Lecture Notes: Mutations in a Minibinder Against the Thioesterase YneP

The target is the putative acyl-CoA thioesterase YneP from Bacillota; the sequence shown may be one domain of it.

Target sequence: MHVSKKEIEVRYAETDQMGIVYHANYLVWMEVGRTALIKDLGFLYSDMEKKGVLSPVVDINISYKKPLHYGETAVVHTWIEDYNGFKTVYGYHIYNPAGELSIKATSSHICVDKESFKPIQFRKAFPDWHTAYEKAKK

Starting binder, 82 residues: MTPDERRIAELVRELARYGVRVEATKDGDEWRALVVDEIPNSGGRLDLLGARKARLEFPDAEVAIRVLEEILADVEAWEAAQ

Here is the predicted structure of the unmutated complex.
């Protein structure tokens, strides 16, 4: 299983009056984690889009644990939890500086044609990417 | 009904007015919420979870209230900007 690890410093603009990270910023950090994972495997989301394919999120599951505060450095771990050639499930752990779990999450993704929004077979459309995901998955 | 439970129920009702359905349930001290944005063409309104449907688990009512309040504030801000 390949795990991407990305350090993110919590910025003031990402926190509320109490210095606690807004929930929406965890979603941004999950995307940073996915992008880093995909780059580790040799691919870019932007190249998929140039070929007329989008990868929308179907659903998300998030378990909130310890909060994160302004001035802390978070570590985002991202991996492929499940993959079947059509749908990808990413797994995420976000840790605080003490190494405690702040967020545990999954997100499910499919690929669609940009113009019709009809689902496509990822393994057929992106065979090298498919091979890399099969090797990297949990 | 505890004050926290009353507050969560209020947030559920307020979000429903904006077409965001929240099914909140308590399990001991923990809370779970299914959040569904049911408004068509709400792109950019609140891409709060990267999807129209999210399952959230909270360690307690305080975290649940905070996150639901943030979701409501984001929806309100989007509506005010239209």
């Amino acid at each position: 299983m390949h795990v991407s690890k990305k350090e993110i410093e919590v910025r003031y603009a990402e926190t509320d009056q109490m210095g606690i990270v807004y929930h929406a910023n965890y979603l941004v950090w999950m995307e940073v984690g996915r992008t880093a994972l995909i780059k580790d495997l040799g691919f870019l989301y932007s190249d998929m889009e140039k070929k007329g394919v989008l990868s929308p999120v179907v659903d998300i599951n998030i378990s909130y644990k310890k909060p994160l505060h302004y001035g802390e450095t978070a570590v985002v771990h991202t991996w492929i939890e499940d993959y079947n050639g059509f749908k990808t499930v990413y797994g995420y752990h976000i840790y605080n500086p003490a190494g405690e779990l702040s967020i545990k999450a999954t997100s499910s993704h499919i690929c669609v044609d940009k113009e019709s929004f009809k689902p496509i077979q990822f393994r057929k459309a992106f065979p090298d990417w498919h091979t890399a995901y099969e090797k990297a998955k949990k | 009904m505890t004050p926290d439970e009353r507050r969560i129920a209020e947030l559920v009702r307020e979000l429903a007015r904006y077409g965001v359905r929240v099914e909140a349930t308590k399990d001991g001290d923990e809370w779970r919420a299914l959040v569904v944005d049911e408004i068509p063409n709400s792109g950019g309104r609140l891409d709060l979870l990267g999807a129209r449907k999210a399952r959230l688990e909270f360690p307690d009512a305080e975290v649940a209230i905070r996150v639901l309040e943030e979701i409501l504030a984001d929806v309100e801000a989007w509506e005010a900007a239209q």

Every structure and every effect on binding described here was computed by prediction, not measured in a laboratory.

1. The first mutant carried Val67→Met. Val67 sat on the binder's second helix, against target residues His23 and Tyr64. Predicted affinity decreased relative to the incumbent, here the starting design, which was kept. Met67 still touched His23 and Tyr64, and the binder's Arg66 gained a salt bridge with target Asp16, but the binder's Ile71 lost its contact with His23. Met is longer and more flexible than Val, which may have suited this spot poorly.

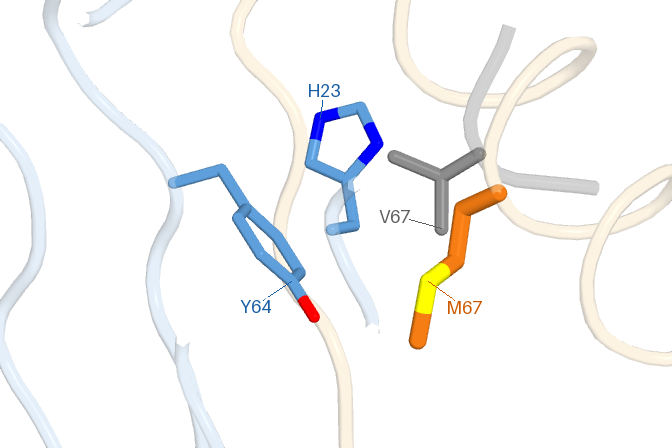
Close-up of Val67→Met beside target His23 and Tyr64, with the old side chain in gray, the new one in orange and the target's residues in blue. Each close-up shows one of several predicted models, with close polar atoms joined by dashes; the description keeps to bonds found in a majority of the models.

2. The next mutant combined Ala54→Val, Leu56→Asp and Ile71→Gln. On the binder's third strand, Ala54 made slight contact with target Ile60, while Leu56 lay against Ile62 and Tyr64. On helix 2, Ile71 covered His23. The flag was for a large predicted affinity loss, and the incumbent stayed. The modelled complex did not settle into a reliable arrangement, so no new contacts could be read. A charged Asp in place of greasy Leu56 plausibly hurt, but the three mutations could not be separated.

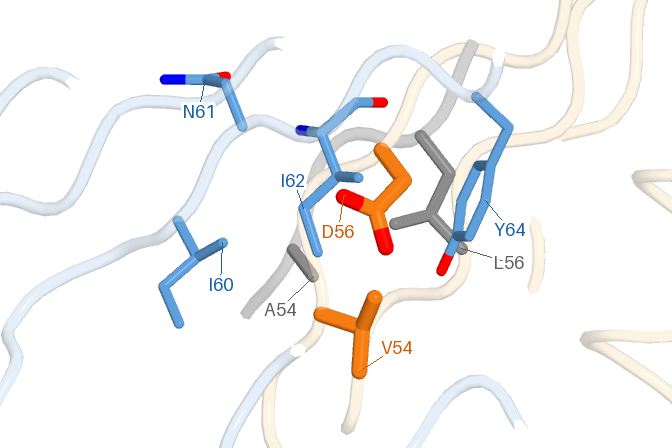
Close-up of Leu56→Asp and Ala54→Val, laid onto the earlier design's pose, near target Ile60, Asn61, Ile62 and Tyr64.

3. This mutant joined Arg55→Leu, Phe58→Met and Arg66→Val. Arg55, on strand 3, made backbone hydrogen bonds with target Ile60 and Ile62 and rested on Asn61. Phe58, on the same strand, lay against Tyr64. Arg66, on helix 2, hydrogen-bonded to the backbone of Val21. The mutant's predicted affinity was seemingly far lower than the incumbent's, which was retained. Again the model gave no dependable placement of the binder, so the contacts could not explain the loss or assign it to one mutation.

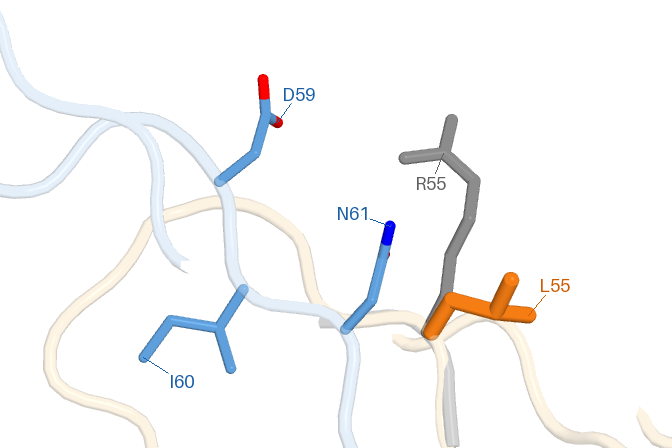
Close-up of Arg55→Leu near target Asp59, Ile60 and Asn61.

4. Here the single mutation was Glu57→Gly, on strand 3. Glu57 paired through its backbone with target Ile62 and Tyr64, and its side chain hydrogen-bonded to Ser63 and lay against it. For binding to the target, the mutation was predicted to be detrimental, and the incumbent stood. Gly57 kept both backbone partners, and the binder's Arg55 gained a salt bridge with Asp59. Gly has no side chain to cover Ser63, and that missing contact probably mattered.

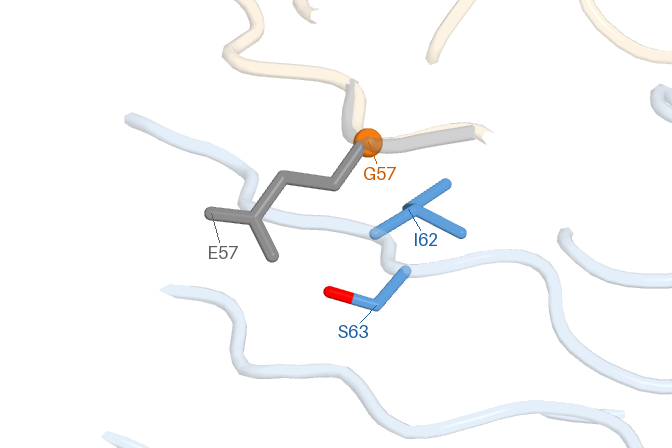
Close-up of Glu57→Gly near target Ile62 and Ser63.

5. Three mutations came together: Asp47→Met, Leu49→Tyr and Glu70→Tyr. In the loop before strand 3, Asp47 touched target Leu27 lightly and Leu49 lay firmly on it. On helix 2, Glu70 rested on Tyr22 and His23, and its side chain hydrogen-bonded to the backbone of His23, but its negative charge sat near that of Asp16. Predicted affinity matched the incumbent's, and the mutant was not carried forward. Met47 and Tyr49 kept their contacts with Leu27, while Tyr70 lay against Tyr22 and Ala24. Removing the like charge and losing the hydrogen bond may have offset each other.

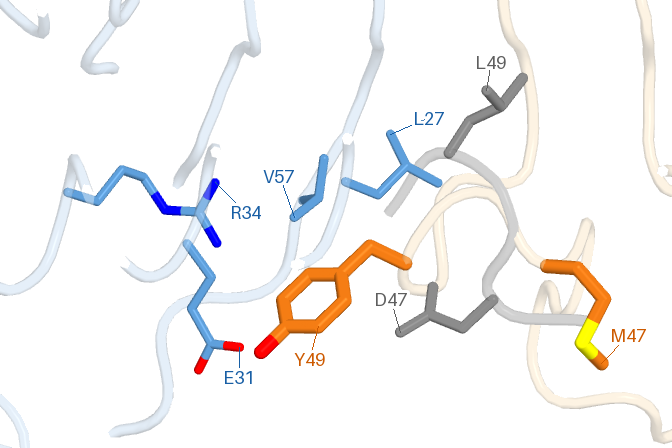
Close-up of Leu49→Tyr and Asp47→Met, with the old binder laid onto the new pose, near target Leu27, Glu31, Arg34 and Val57.

6. The mutation was Leu56→Trp, on strand 3, where Leu56 covered target Ile62 and Tyr64. The flag was for a large predicted loss of affinity; the incumbent was kept. Trp56 touched His23 and Ile62 but no longer Tyr64. Elsewhere, the binder's Arg55 formed a salt bridge with Asp59 and its Glu70 a hydrogen bond to His23. Trp is much bulkier than Leu, and probably fitted badly here despite the added polar contacts.

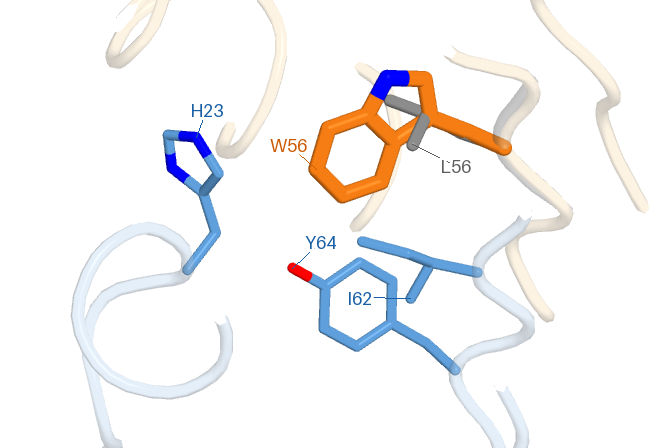
Close-up of Leu56→Trp near target His23, Ile62 and Tyr64.

7. This mutant carried Asp47→Gly, Leu49→Gly and Glu70→Gln. The old residues were those of the starting design: Asp47 and Leu49 at target Leu27, and Glu70 at Tyr22 and His23, close to the like charge of Asp16. Seemingly, the mutant's affinity was far higher than the incumbent's, by prediction, and it became the new incumbent with all three mutations. Both glycines made only slight contacts around Leu27. Gln70 kept its earlier contacts, hydrogen-bonded to Asp16, and bonded through its own backbone to Tyr22. The binder's Asp74 gained hydrogen bonds to Tyr22 and His23. Replacing a negative charge near Asp16 with a neutral amide likely helped, but the glycines' share was unresolved.

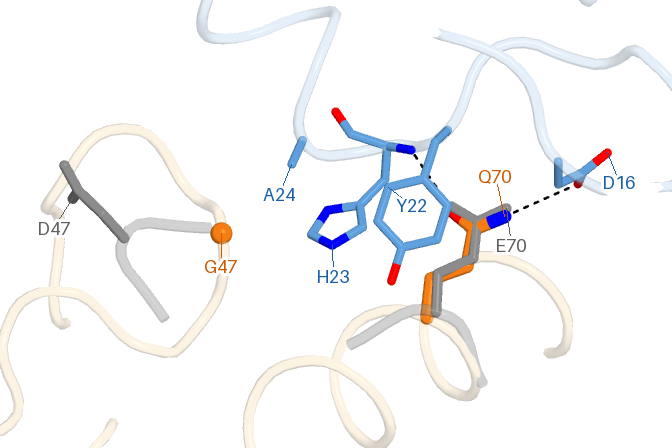
Close-up of Glu70→Gln and Asp47→Gly near target Asp16, Tyr22, His23 and Ala24.

8. Lys53→Arg, Ala54→Val and Ile71→Tyr were made together. Lys53, on strand 3, shared a backbone hydrogen bond with target Ile60; neighbouring Ala54 lay against Ile60, and helix residue Ile71 against His23. For binding, the combination was predicted to be strongly detrimental, and the incumbent remained. Val54 and Tyr71 kept their contacts, but Arg53 lost the backbone bond. Leu56 also lost Tyr64, and Gln70 and Asp74 lost their hydrogen bonds to Tyr22, while Arg55 gained a salt bridge with Asp59. The lost hydrogen bonds probably contributed, whichever mutation caused them.

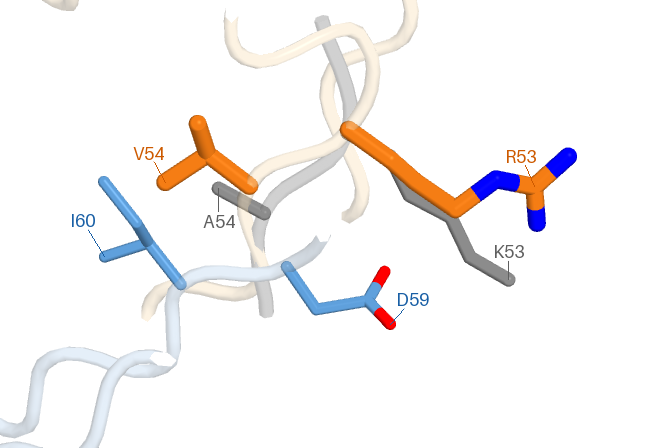
Close-up of Lys53→Arg and Ala54→Val near target Asp59 and Ile60.

9. The mutation was Val67→Ile, on helix 2, where Val67 still lay against target His23 and Tyr64. Predicted affinity increased relative to the incumbent, and Ile67 was carried forward. It touched the same two residues, although the binder's Val63 lost its contact with Tyr64. Ile is slightly larger than Val yet still branched and greasy, so it may have filled this spot better.

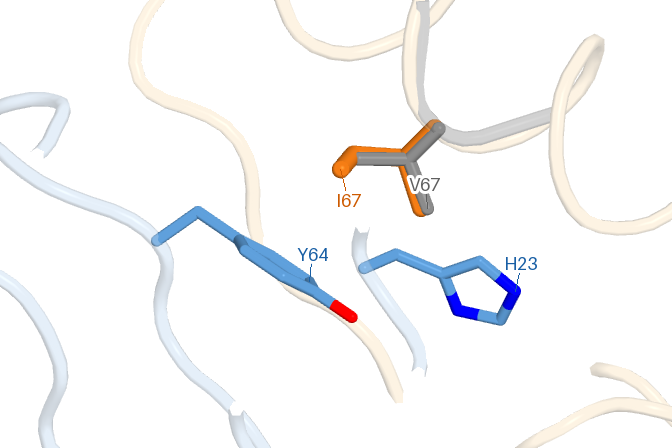
Close-up of Val67→Ile near target His23 and Tyr64.

10. Arg55→Phe replaced a strand 3 residue whose backbone bonded to target Ile60 and Ile62. The flag was for a possible no-op: predicted affinity was about the same, and the incumbent stayed. Phe55 kept both backbone bonds and also lay against Asn61. The positive charge therefore seemed dispensable here, perhaps because the retained bonds came from the backbone.

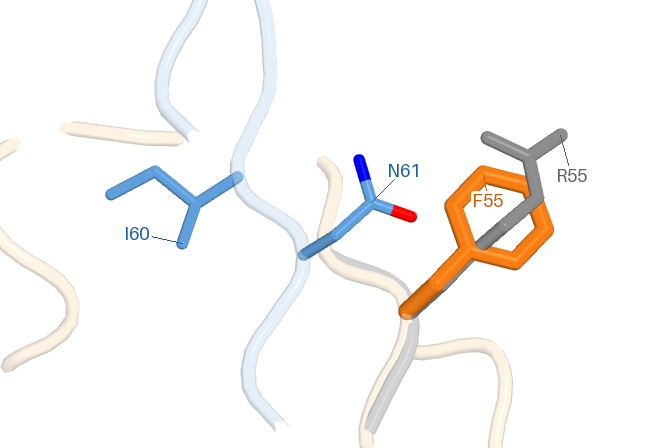
Close-up of Arg55→Phe near target Ile60 and Asn61.

11. Phe58→Tyr changed a strand 3 residue that lay against target Tyr64. The mutant's predicted affinity was seemingly far lower than the incumbent's, which was kept. Tyr58 still touched Tyr64, so the listed contacts did not explain the drop. The added polar hydroxyl may have been unwelcome at this greasy contact.

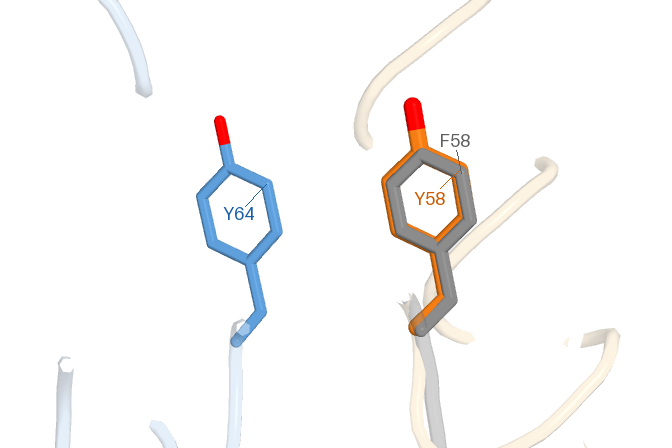
Close-up of Phe58→Tyr near target Tyr64.

12. Gly47→Pro, Leu48→Val and Asp74→Ser were combined. Loop residues Gly47 and Leu48 made only light contacts, both reaching target His23 and Leu27. Asp74, on helix 2, hydrogen-bonded to Tyr22 and His23 and rested on Tyr22. For binding, the set was predicted to be detrimental, and the incumbent stood. Val48 lay more firmly on Leu27, but Pro47 and Ser74 held no lasting contact. Gln70 also lost its hydrogen bond to Asp16 and its backbone bond to Tyr22. Fewer polar contacts probably contributed, though no single mutation could be blamed.

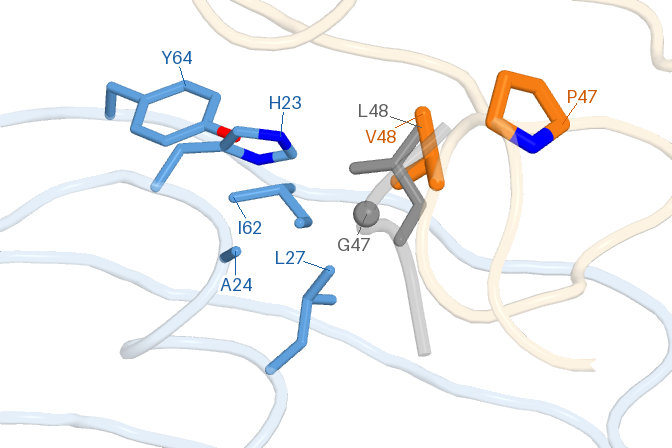
Close-up of Leu48→Val and Gly47→Pro near target His23, Ala24, Leu27, Ile62 and Tyr64.

13. Gln70→Glu was made alone on helix 2. Gln70 hydrogen-bonded to target Asp16 and to the backbone of His23, bonded through its own backbone to Tyr22, and lay against Tyr22 and His23. Predicted affinity decreased relative to the incumbent, which stayed. Glu70 kept the His23 and Tyr22 surfaces but lost the bonds to Asp16 and Tyr22; Asp74 lost its contacts with Tyr22 too. Repulsion between Glu70 and Asp16, both negative, was the likely reason.

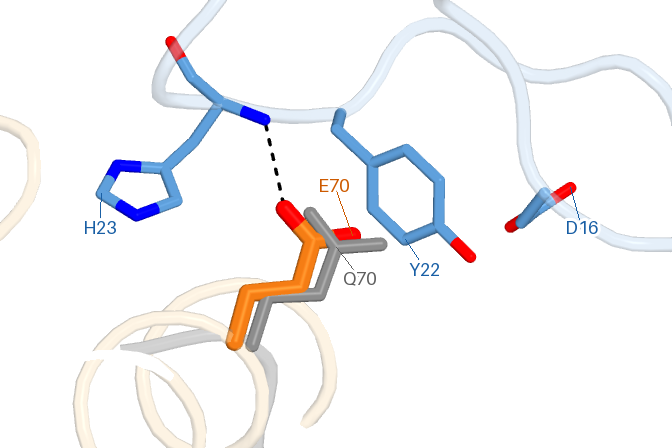
Close-up of Gln70→Glu near target Asp16, Tyr22 and His23.

14. This mutant had Ala51→Phe, Glu57→Ser and Arg66→Val. Loop residue Ala51 lay against target Val57 and Ile60. Glu57 paired with Ile62 and Tyr64 through its backbone and contacted Ser63 with its side chain. Arg66, on helix 2, rested on Ile20. The flag was for a large predicted affinity loss, and the incumbent was kept. Phe51 added Leu27, Ser57 kept its hydrogen bonds, and Arg55 gained contacts with Asp59 and Asn61. Val66 gave up Ile20 for a slight touch on Asp16. Its shorter side chain may have contributed, but the cause was not isolated.

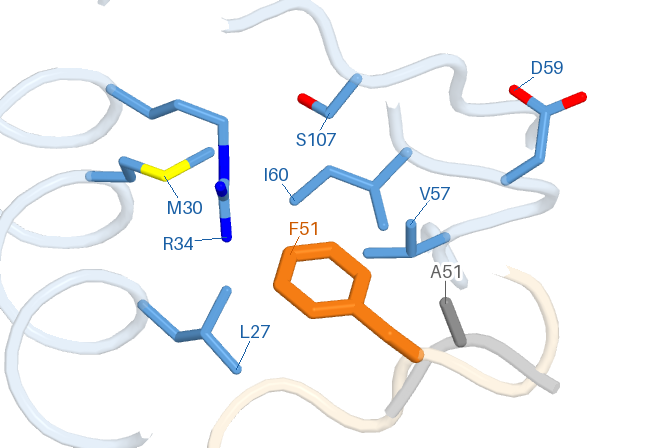
Close-up of Ala51→Phe near target Leu27, Met30, Arg34, Val57, Asp59, Ile60 and Ser107.

15. Leu56→Tyr altered the strand 3 residue covering target Ile62 and Tyr64. The mutant's predicted affinity was seemingly far lower, and the incumbent remained. Tyr56 kept both contacts, and the binder's Leu48 and Val63 gained contacts with Leu27 and Tyr64. However, Gln70 lost its backbone bond to Tyr22, and Asp74 no longer lay on Tyr22. A larger, more polar ring was probably a poor substitute for Leu.

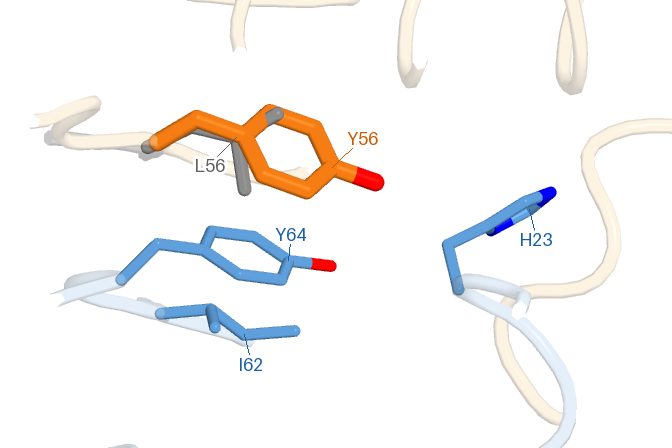
Close-up of Leu56→Tyr near target His23, Ile62 and Tyr64.

16. Ala54→Val, Arg66→Leu and Gln70→Lys came together. Ala54 touched target Ile60 lightly, Arg66 lay on Ile20, and Gln70 held its hydrogen bonds around Asp16, Tyr22 and His23. For binding, the combination was predicted to be strongly detrimental, and the incumbent stayed. Val54 pressed on Ile60, but Leu66 had only slight contacts and Lys70 merely brushed Asp16. Lys53 lost its backbone bond to Ile60, and Asp74 lost Tyr22. The broad loss of hydrogen bonds probably weakened the modelled interface, despite Lys70's favorable charge.

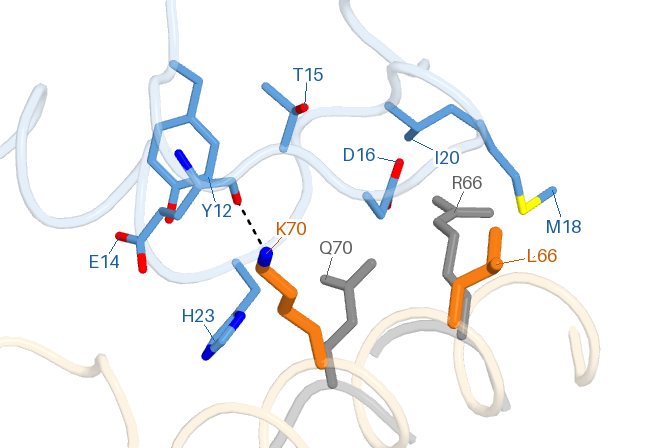
Close-up of Gln70→Lys and Arg66→Leu near target Tyr12, Glu14, Thr15, Asp16, Met18, Ile20 and His23.

17. Glu57→Met was a single mutation on strand 3, where Glu57 made two backbone pairings and a side-chain hydrogen bond to target Ser63. Predicted affinity matched the incumbent's, which was retained. Met57 kept the backbone bonds and still covered Ser63, though without the hydrogen bond. Contact from a side chain of similar length may have compensated.

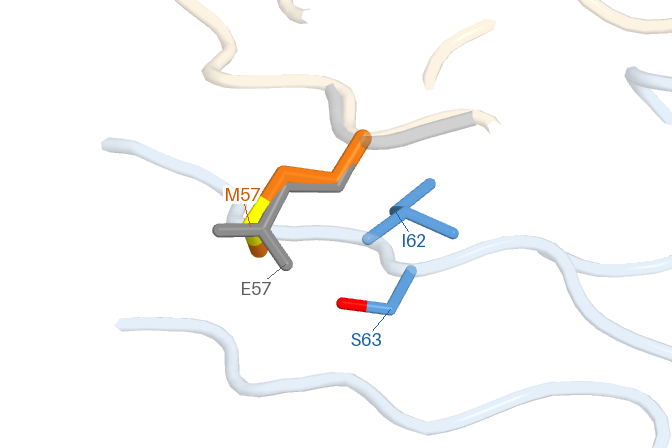
Close-up of Glu57→Met near target Ile62 and Ser63.

18. Ala33→Val, Gly49→Leu and Lys53→Asp were combined. Ala33, on strand 2, had no lasting target contact. Gly49 lightly touched target Leu27, Val57 and Ile60, and Lys53 shared a backbone bond with Ile60. The flag was for a large predicted affinity loss; the incumbent was kept. Leu49 covered its three neighbours more fully, and Arg55 gained Asn61, but Asp53 lost the backbone bond and sat near the like charge of Asp59. That repulsion probably hurt, though the mutations remained entangled.

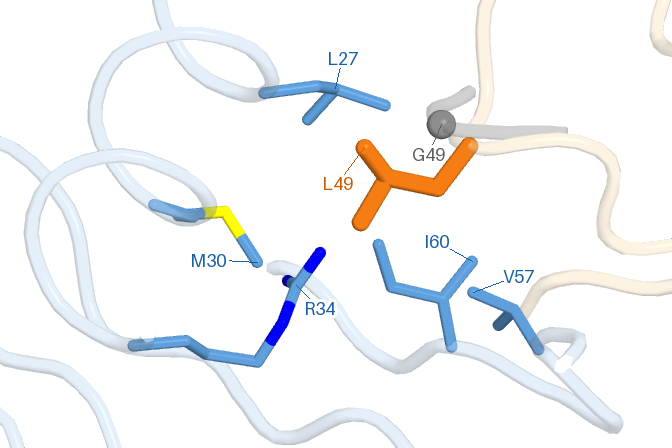
Close-up of Gly49→Leu near target Leu27, Met30, Arg34, Val57 and Ile60.

19. Leu56→Met again changed the strand 3 residue against target Ile62 and Tyr64. The mutant's predicted affinity was seemingly lower, and the incumbent stayed. Met56 kept both contacts, and Ala54 lay more firmly on Ile60, so the contacts did not explain the loss. Met's flexible, unbranched chain may simply have suited the spot less well than Leu.

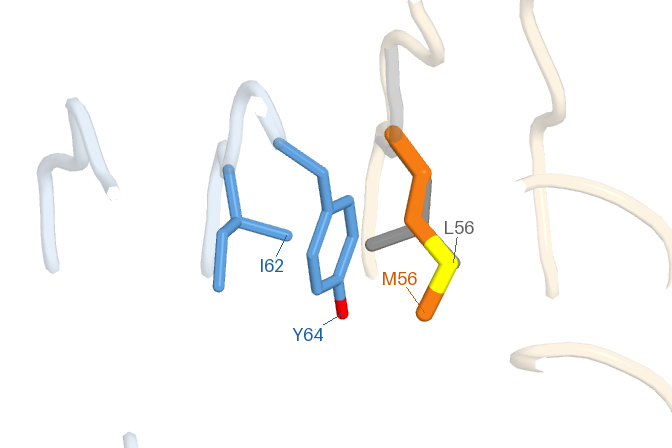
Close-up of Leu56→Met near target Ile62 and Tyr64.

The best design overall was therefore the incumbent from paragraph 9, carrying Asp47→Gly, Leu49→Gly, Val67→Ile and Glu70→Gln. Its predicted affinity was far higher than that of the starting design, and its modelled interface was confident.

Final binder sequence: MTPDERRIAELVRELARYGVRVEATKDGDEWRALVVDEIPNSGGRLGLGGARKARLEFPDAEVAIRILEQILADVEAWEAAQ

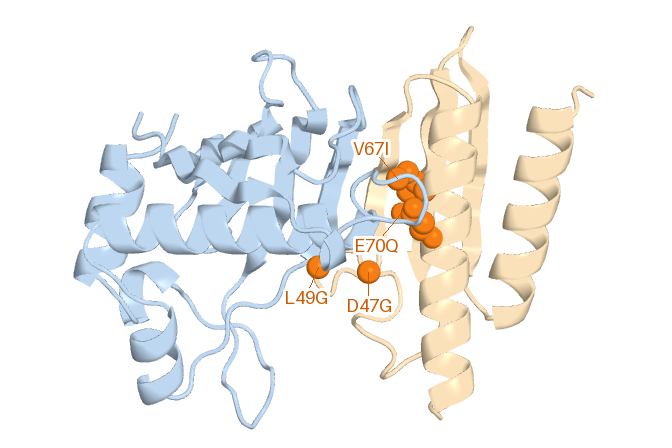
The whole final complex, with the target in pale blue, the binder in pale orange and the side chains that differ from the start as orange spheres.

What this target wants from a binder, as far as the predictions go, is a strand paired with its 60–64 stretch and a helix over Tyr22 and His23. On the strand, they favor Leu at binder position 56: Met was worse, and Trp and Tyr far worse. They favor Phe over Tyr at 58, against target Tyr64. Position 57 needs a side chain that covers Ser63; Glu and Met served equally, Gly did not. Position 55 tolerated Arg or Phe while its backbone bonds held. Keep the backbone bond between Lys53 and Ile60, since every mutant that visibly lost it fared far worse, though always among several mutations.

On the helix, the predictions favor Ile at 67, and neutral Gln over Glu at 70, beside target Asp16. Asp74 appears useful for its hydrogen bonds to Tyr22 and His23, but was never tested alone. Arg66, Ile71 and Ala54 are safest left in place: their replacements appeared only in losing combinations, so the evidence is indirect. Gly47 and Gly49 belong to the best design, but their separate value is unknown.

Avoid negative charge near Asp16, and avoid large aromatic rings at 56. Above all, do not judge a mutation by added contacts alone: several mutants gained a salt bridge or a greasy contact and were still predicted to bind less well.